# Designing a nanobody against a bacterial lipoyl-binding domain-containing protein

The target, a lipoyl-binding domain-containing protein from bacteria: MFRVPGNPQIYFNENDCWAYVIGNRARIGVTDFVQQNLSDILYFTPPEIGAEIDQFGEVGEIESSKSVFELISPVTGKVISVNKTLEQKPELINENPYESGWVAEIELTDFESDKELLIGFDKYFEIIKKKVEDLNG

The starting nanobody, numbered sequentially along its chain: EVKLVESGGGLVQPGGSLRLSCAASGSTYILDVMGWYRQTPGKQRDLVADITDDGSALYGDSVKGRFTISRDNTKNTVYLQMNSLKPEDTAVYYCYGANFDGDDYWGQGTQVTVSS

A model of the two together, with the target as the first chain:
């Protein structure tokens, strides 16, 4: 289940990626729904540091024994860091998708516009609830 | 209980320098992000600079090249070296600390005044 952060704020897109925003920076990753569906994550292919990313642009891939998931950025900006621990321990995405399993850090360049197209915890939870029901049905 | 305590503000002439410090007390944890915002009367707080626990710094456009943020994780302290100060840098400067998946914290503010 999702935690409700205090401040800073968490945002989601409909591509099952999250962004924790502090000031002019955001950390991004995949939701718990993604890591459960993929099962054991074997590889993370990070974005290039310095890359300019549009909102809903691709920011790397994670690969499991079942499939590949392309991370779709919730935000517009420049990649300023990647989680280097995932090179050796990609399973952190399974174990702790919202904390140690973060994948990239973005310097925000258009967040006021980006925010208009992002969704909060309550709406994302409703989307996931329906997705889980469909998978079990 | 985390408290952020600022020091180092004051009055300085244009072109001068000041160094702000902010220590986080009451916490056994290193904060993910520490930094500084500033506020002039009637306006919102603006980001001056922040820095992550692994040293990734970001700056507001109006201070790039003049201000340098740094931190000492062993002292849980963030510093702001302010050089080439201008009258428009006059503001109350607030220390800020936050965790990406948790709470944020604000200091009480310290006045910086740049005037002849």
């Amino acid at each position: 289940m999702f935690r409700v952060p205090g401040n800073p704020q968490i945002y989601f897109n409909e591509n099952d990626c999250w962004a924790y925003v502090i000031g002019n920076r955001a950390r991004i990753g995949v939701t718990d729904f993604v890591q459960q569906n993929l099962s054991d994550i074997l590889y993370f292919t990070p974005p290039e540091i310095g890359a300019e990313i549009d909102q809903f642009g691709e920011v790397g891939e994670i690969e499991s024994s079942k499939s590949v998931f392309e991370l779709i950025s919730p935000v517009t900006g420049k990649v300023i860091s990647v989680n280097k621990t995932l090179e050796q321990k990609p399973e952190l995405i399974n174990e702790n998708p919202y904390e140690s399993g973060w994948v990239a850090e973005i310097e925000l360049t258009d967040f006021e516009s980006d925010k208009e197209l992002l969704i909060g915890f309550d709406k994302y939870f409703e989307i996931i609830k329906k997705k889980v029901e469909d998978l079990n049905g | 209980e985390v408290k952020l305590v600022e020091s180092g503000g004051g009055l300085v002439q244009p072109g001068g320098s000041l160094r702000l410090s902010c220590a986080a007390s009451g916490s056994t944890y290193i904060l993910d992000v520490m930094g500084w915002y500033r506020q002039t009367p009637g306006k919102q707080r603006d980001l001056v600079a922040d820095i992550t626990d692994d040293g990734s710094a970001l700056y507001g456009d109006s201070v790039k090249g003049r201000f340098t943020i740094s931190r000492d994780n062993t002292k849980n302290t963030v510093y702001l070296q302010m050089n080439s100060l201008k009258p428009e840098d006059t503001a109350v400067y607030y220390c800020y600390g936050a965790n990406f998946d948790g709470d944020d914290y604000w200091g009480q503010g310290t006045q910086v005044t740049v005037s002849s």

All structures and binding effects described here come from computation, and none has been measured.

## CDR2 and CDR3 along the target's strands

Round 1 mutates the binder from S to Y at position 56, in CDR2, and from N to Y at position 99, in CDR3. Predicted binding is essentially unchanged, so the starting design remains the reference, the best design so far. Y56 keeps the backbone hydrogen bond to target R25 but trades serine's other hydrogen bond to it for contact with target I80 and S81, perhaps an even exchange. Position 99 only grazes the target either way.

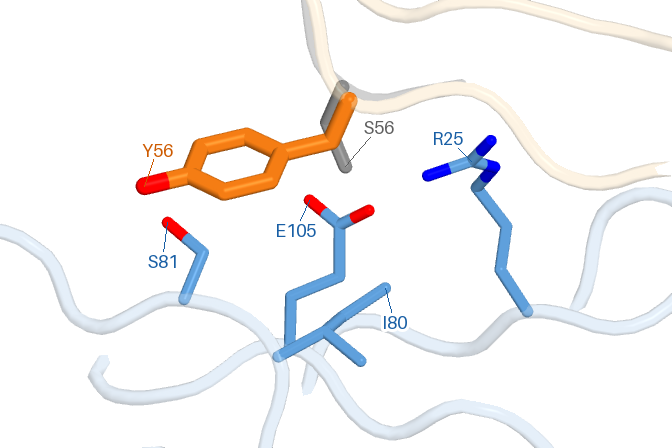
S to Y at position 56 near target R25, I80 and S81, with the old side chain in gray, the new one in orange and target residues in blue. These views use one predicted model apiece and draw its polar contacts as dashes; the discussion ignores those that don't recur across predictions.

Round 2 tries I to K at position 51 and G to N at position 102, for a predicted loss. In CDR2, I51 brushes target R25, whereas K51 makes no lasting contact. In CDR3, N102 gains a backbone hydrogen bond to target N7. The contacts leave the loss unexplained, though position 51 often faces a nanobody's core, where lysine would fit poorly.

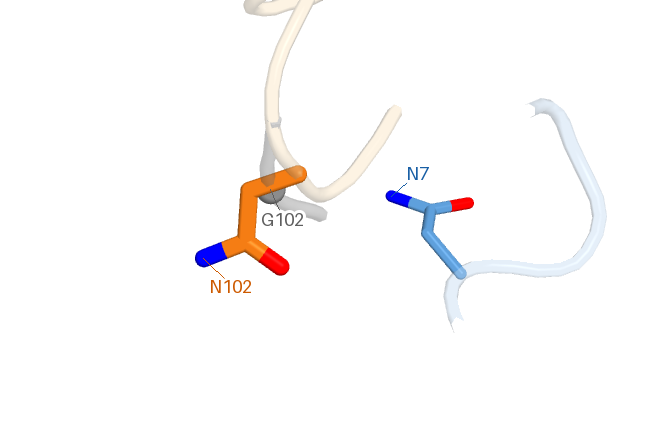
G to N at position 102, beside target N7.

In round 3, N to E at position 99 comes with F to Y at position 100, and the result is a predicted loss. Binder F100 lies against target Y20, I22, R25 and R27. Tyrosine adds a hydrogen bond to target E105 but lets go of R25. That trade could be costly, as could the new acid near an already acidic target.

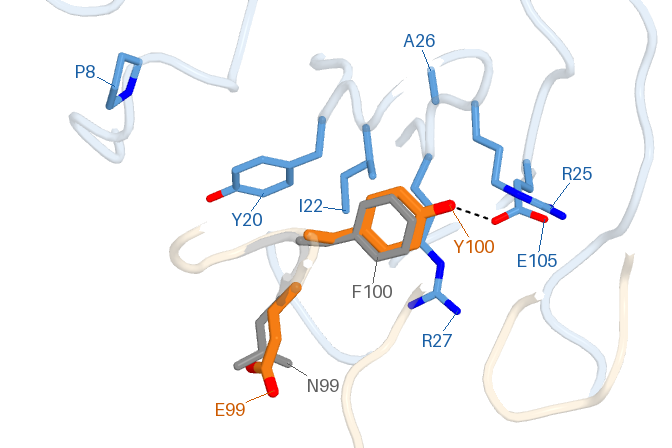
F to Y at position 100 and N to E at position 99, with target Y20, I22, R25, R27 and E105.

A large predicted loss follows I to P at position 51 and N to D at position 99 in round 4. The variant cannot be placed reliably on the target. Both original residues make only glancing contact, so the cause may be indirect: proline lacks a backbone NH and could distort the strand leading into CDR2.

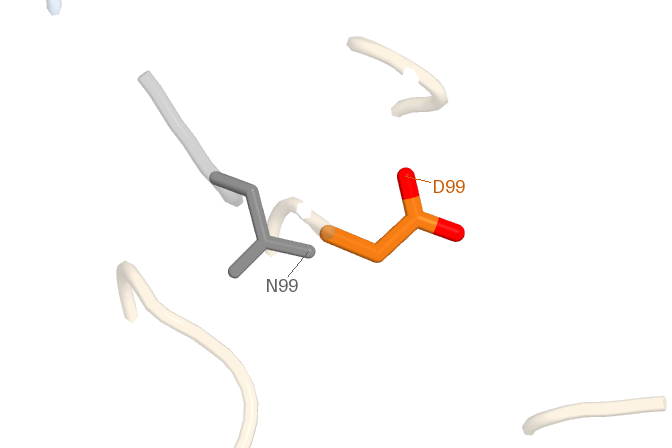
N to D at position 99, overlaid on the reference pose, with no target residue near enough to draw.

## Around target I22, R25 and I80

Round 5 combines V to P at position 33 with T to S at position 52, giving a large predicted loss. In the reference, V33 of CDR1 rests on target I22 and T52 of CDR2 on target R25. The variant has no dependable binding mode. Proline may bend the backbone, while serine removes a methyl group beside R25.

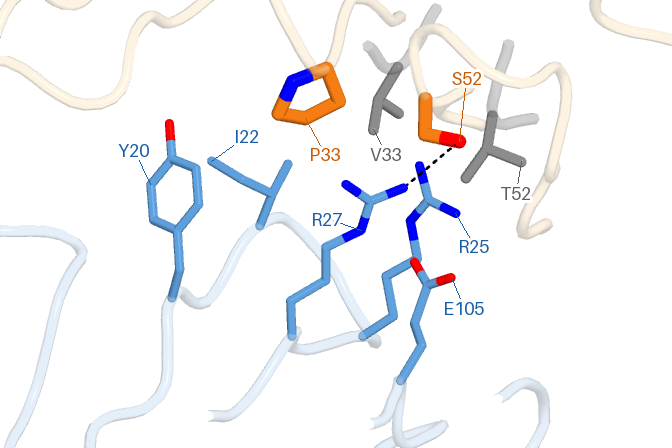
V to P at position 33 and T to S at position 52, near target I22 and R25.

Round 6 makes T to V at position 52 and N to F at position 99. The predicted loss is again large, and the complex becomes uncertain. Valine has threonine's shape without its hydroxyl, so together with round 5 this hints that both features matter next to target R25. Neither round tests position 52 alone, however.

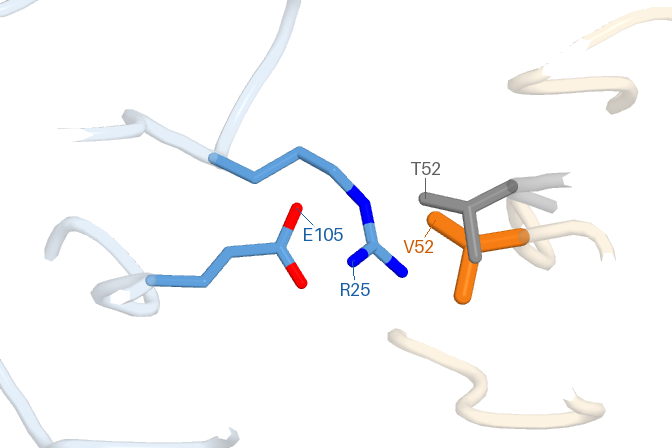
T to V at position 52, with target R25 and E105.

Round 7 pairs L to D at position 58 with F to Q at position 100 and brings a large predicted loss. No convincing pose remains. Binder L58, in CDR2, had nestled among target N24, R25, I80 and E107, and an aspartate there would sacrifice nonpolar contact while approaching the charge of E107. Glutamine, meanwhile, removes the ring covering target Y20 and I22.

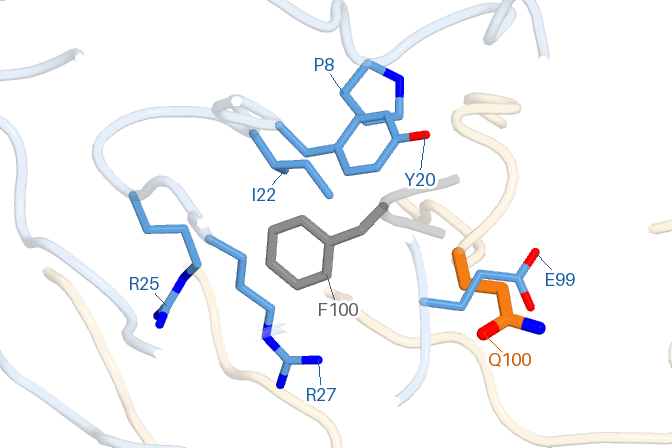
F to Q at position 100, overlaid on the reference pose near target Y20, I22, R25 and R27.

A single mutation, S to I at position 56, yields a predicted gain in round 8 and becomes the new reference. Isoleucine preserves the backbone hydrogen bond to target R25, gives up serine's additional one, and settles against target I80. A compact hydrophobic contact seems to be worth more here than the hydroxyl. Tyrosine also reaches I80 in round 1 without a net gain, so shape may matter too.

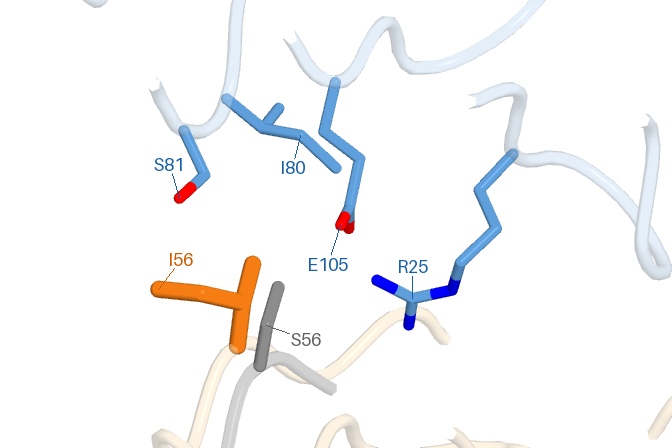
S to I at position 56, with target R25, I80 and S81.

## Binder positions 100, 58 and 50

Round 9 introduces N to R at position 99 and F to W at position 100. The prediction holds level, and neither mutation is kept. Tryptophan retains the contacts of F100 and extends to target A26 and E105, while R99 merely skims target I22, as asparagine does. A broader footprint does not guarantee a better design.

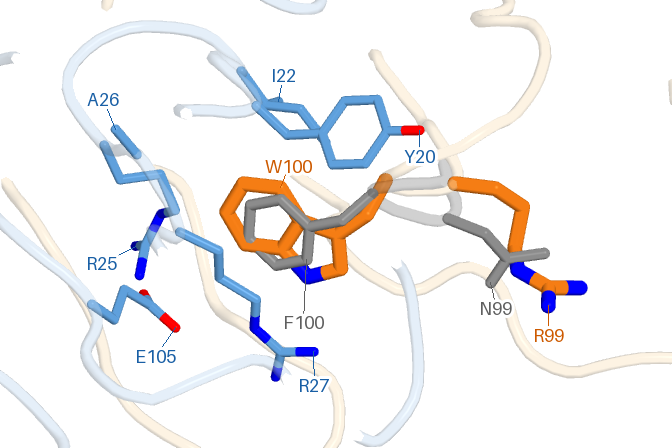
F to W at position 100 and N to R at position 99, with target Y20, I22, R25, A26, R27 and E105.

F to E at position 100 and G to T at position 102 produce a large predicted loss in round 10, with no trustworthy placement. Glutamate might pair with target R25 or R27, but it cannot replace a ring over Y20 and I22, and target E105 is close by. Binder G102 hardly contacts target N7, though replacing it could restrict the loop.

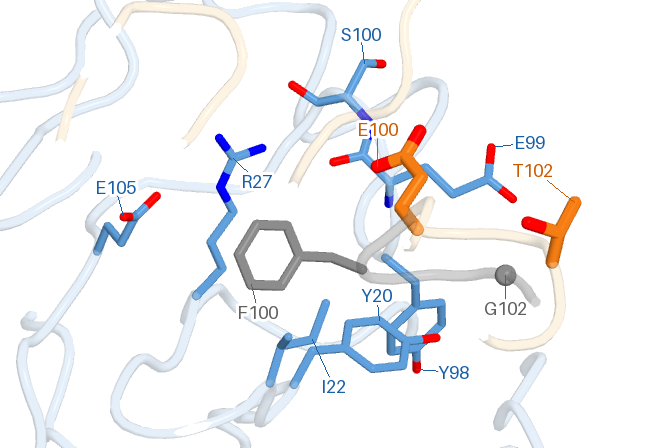
F to E at position 100 and G to T at position 102, overlaid on the reference pose near target Y20, I22, R27 and E105.

Round 11 tests L to W at position 58 with F to S at position 100. This is a large predicted loss, and the pose is unresolved. Tryptophan may be too bulky for leucine's place between target N24 and I80, while serine would leave target Y20 and I22 uncovered. Either could suffice.

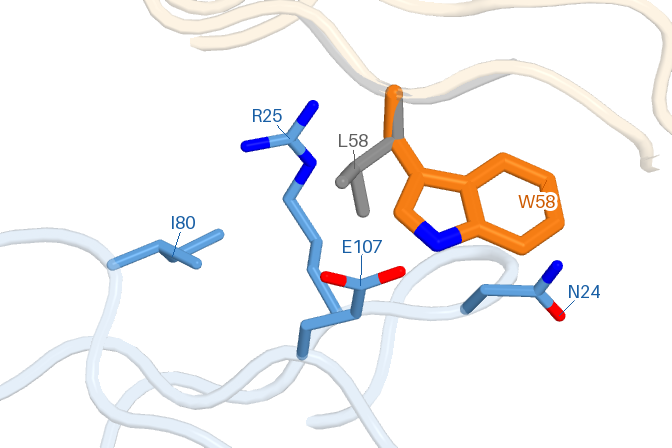
L to W at position 58, overlaid on the reference pose beside target N24, R25, I80 and E107.

For round 12, the mutations are D to Q at position 50 and L to D at position 58, and the predicted loss is large. The binder again has no clear position on the target. D50, in CDR2, had formed a salt bridge and a backbone hydrogen bond with target R25. Neutral glutamine cannot supply the salt bridge, and an acid at position 58 evidently does not compensate.

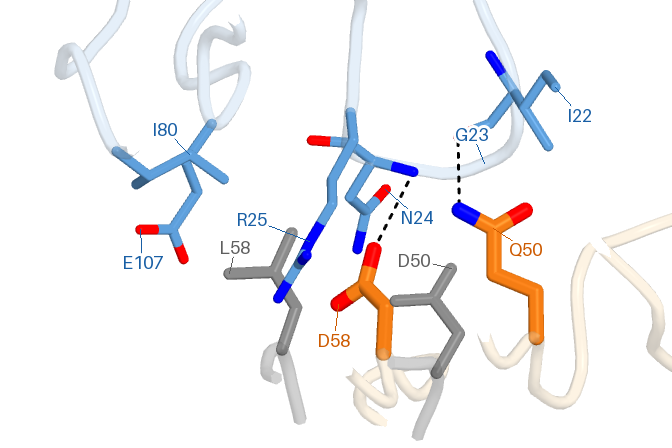
L to D at position 58 and D to Q at position 50, with target N24, R25, I80 and E107.

Round 13 changes only D to A at position 50, causing a large predicted loss. With no second mutation involved, the disappearance of a reliable pose traces to this residue. Alanine removes the carboxylate that pairs with target R25, which suggests that the salt bridge anchors the interface.

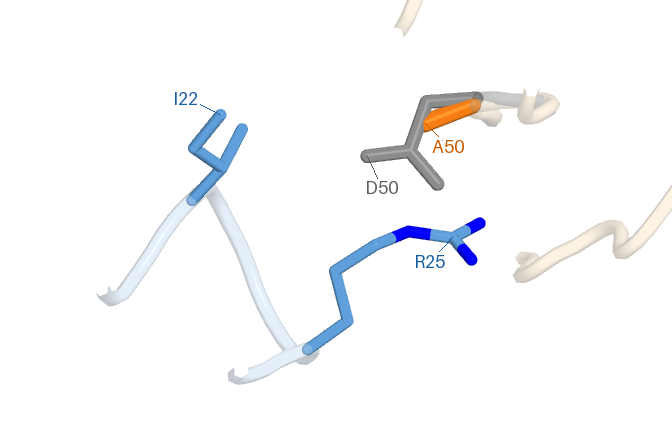
D to A at position 50, overlaid on the reference pose with target I22 and R25.

## The CDR loops around target Y20 and I22

Round 14 joins Y to F at position 29 with F to W at position 100. The pair gives a predicted gain and is carried into the reference. W100 again spreads onto target A26 and E105, while position 29, in CDR1, has no persistent target contact before or after. Elsewhere, binder D101 no longer sits close to the like charge of target E99, although the D50 backbone hydrogen bond to target R25 and the Y96 packing against target I22 also drop away. Since W100 brings no gain in round 9, its partner mutation may matter, and the contacts do not settle the credit.

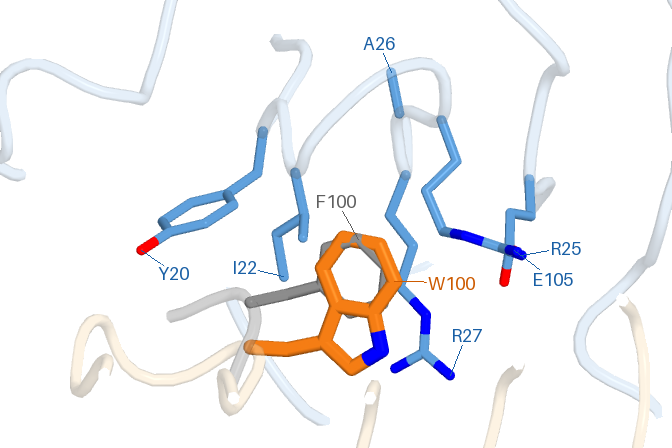
F to W at position 100, with target Y20, I22, R25, A26, R27 and E105.

In round 15, I to Y at position 56 plus Y to W at position 96 leads to a large predicted loss. Y56 keeps the backbone hydrogen bond to target R25 and still touches target I80, but binder L58 loses its own contact with I80. In CDR3, light contact with target Q9 and I22 gives way to light contact with G23. The bulkier rings may shift the binder. Tyrosine at position 56 is tolerated in round 1, which casts some suspicion on W96.

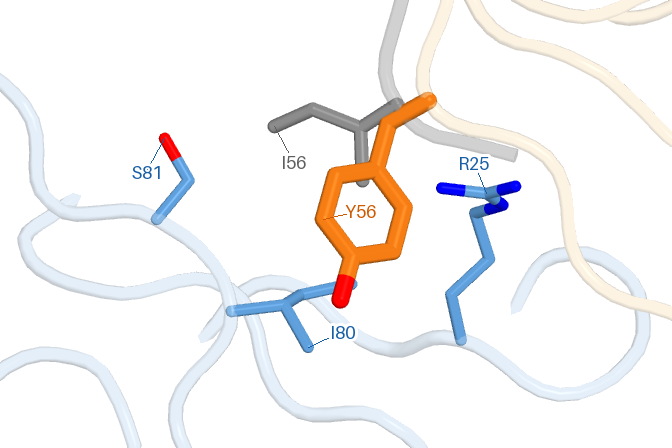
I to Y at position 56, with target R25, I80 and S81.

Round 16 substitutes V to R at position 33 and L to H at position 58. A large predicted loss results, leaving no credible pose. Both mutations replace aliphatic side chains with polar ones, and a long, charged arginine against target I22 or a histidine against target I80 would plausibly spoil the fit.

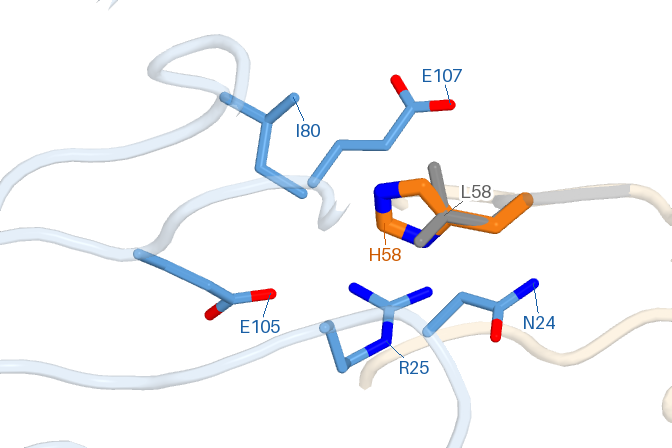
L to H at position 58, overlaid on the reference pose near target N24, R25, I80 and E107.

Round 17 brings N to R at position 99 and D to F at position 101, for a predicted gain that makes this variant the reference. D101 only skirts target Y20 and E99, whereas F101 lies against target I10, W18, Y20, Y98 and E99 and forms a backbone hydrogen bond to Y20. Binder L47 gains contact with target G23, and Y96 returns to I22, while W100 loses target E105 and G102 loses a backbone hydrogen bond to Y20. R99 stays peripheral. Replacing an acid with a ring in this largely aromatic patch is the likelier explanation, although the two mutations are not separated.

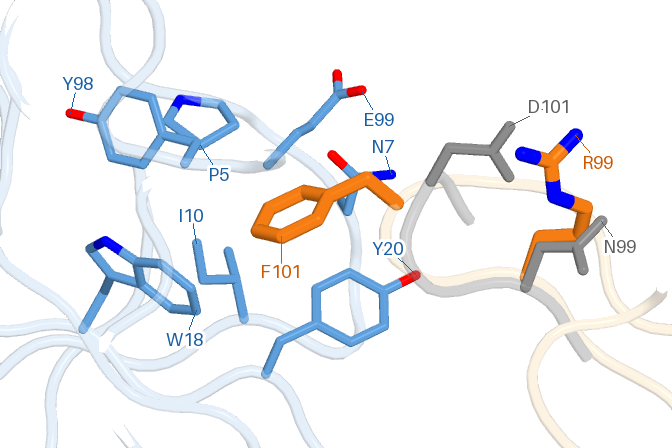
D to F at position 101 and N to R at position 99, with target I10, W18, Y20, Y98 and E99.

## The whole interface

The best design overall comes from round 17 and carries F29, I56, R99, W100 and F101. It shows a large predicted gain over the start, with a confidently modelled interface.

Its sequence is: EVKLVESGGGLVQPGGSLRLSCAASGSTFILDVMGWYRQTPGKQRDLVADITDDGIALYGDSVKGRFTISRDNTKNTVYLQMNSLKPEDTAVYYCYGARWFGDDYWGQGTQVTVSS

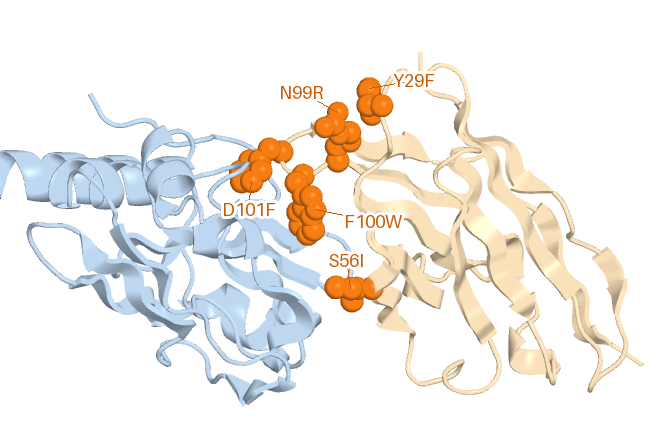
The final complex, with the target in pale blue, the binder in pale orange and side chains that differ from the start as orange spheres.

The predictions favor a binder built around target R25, with an aspartate at position 50 for the salt bridge, threonine at 52 alongside, and a backbone hydrogen bond from 56. Medium-sized aliphatic side chains suit the neighboring surfaces: I56 and L58 against target I80, and V33 against target I22, which binder Y96 and A98 also cover.

In CDR3, they favor phenylalanine or tryptophan at 100, across target Y20, I22, R25 and R27, and phenylalanine at 101, reaching target I10, W18 and Y98. Position 99 offers little direct contact.

The clearest thing to avoid is removing the charge at 50. Designs also fare poorly with nonaromatic polar residues at 100, polar or bulky residues at 58, proline or arginine at 33, proline or lysine at 51, or tryptophan at 96, although these warnings all rest on paired mutations.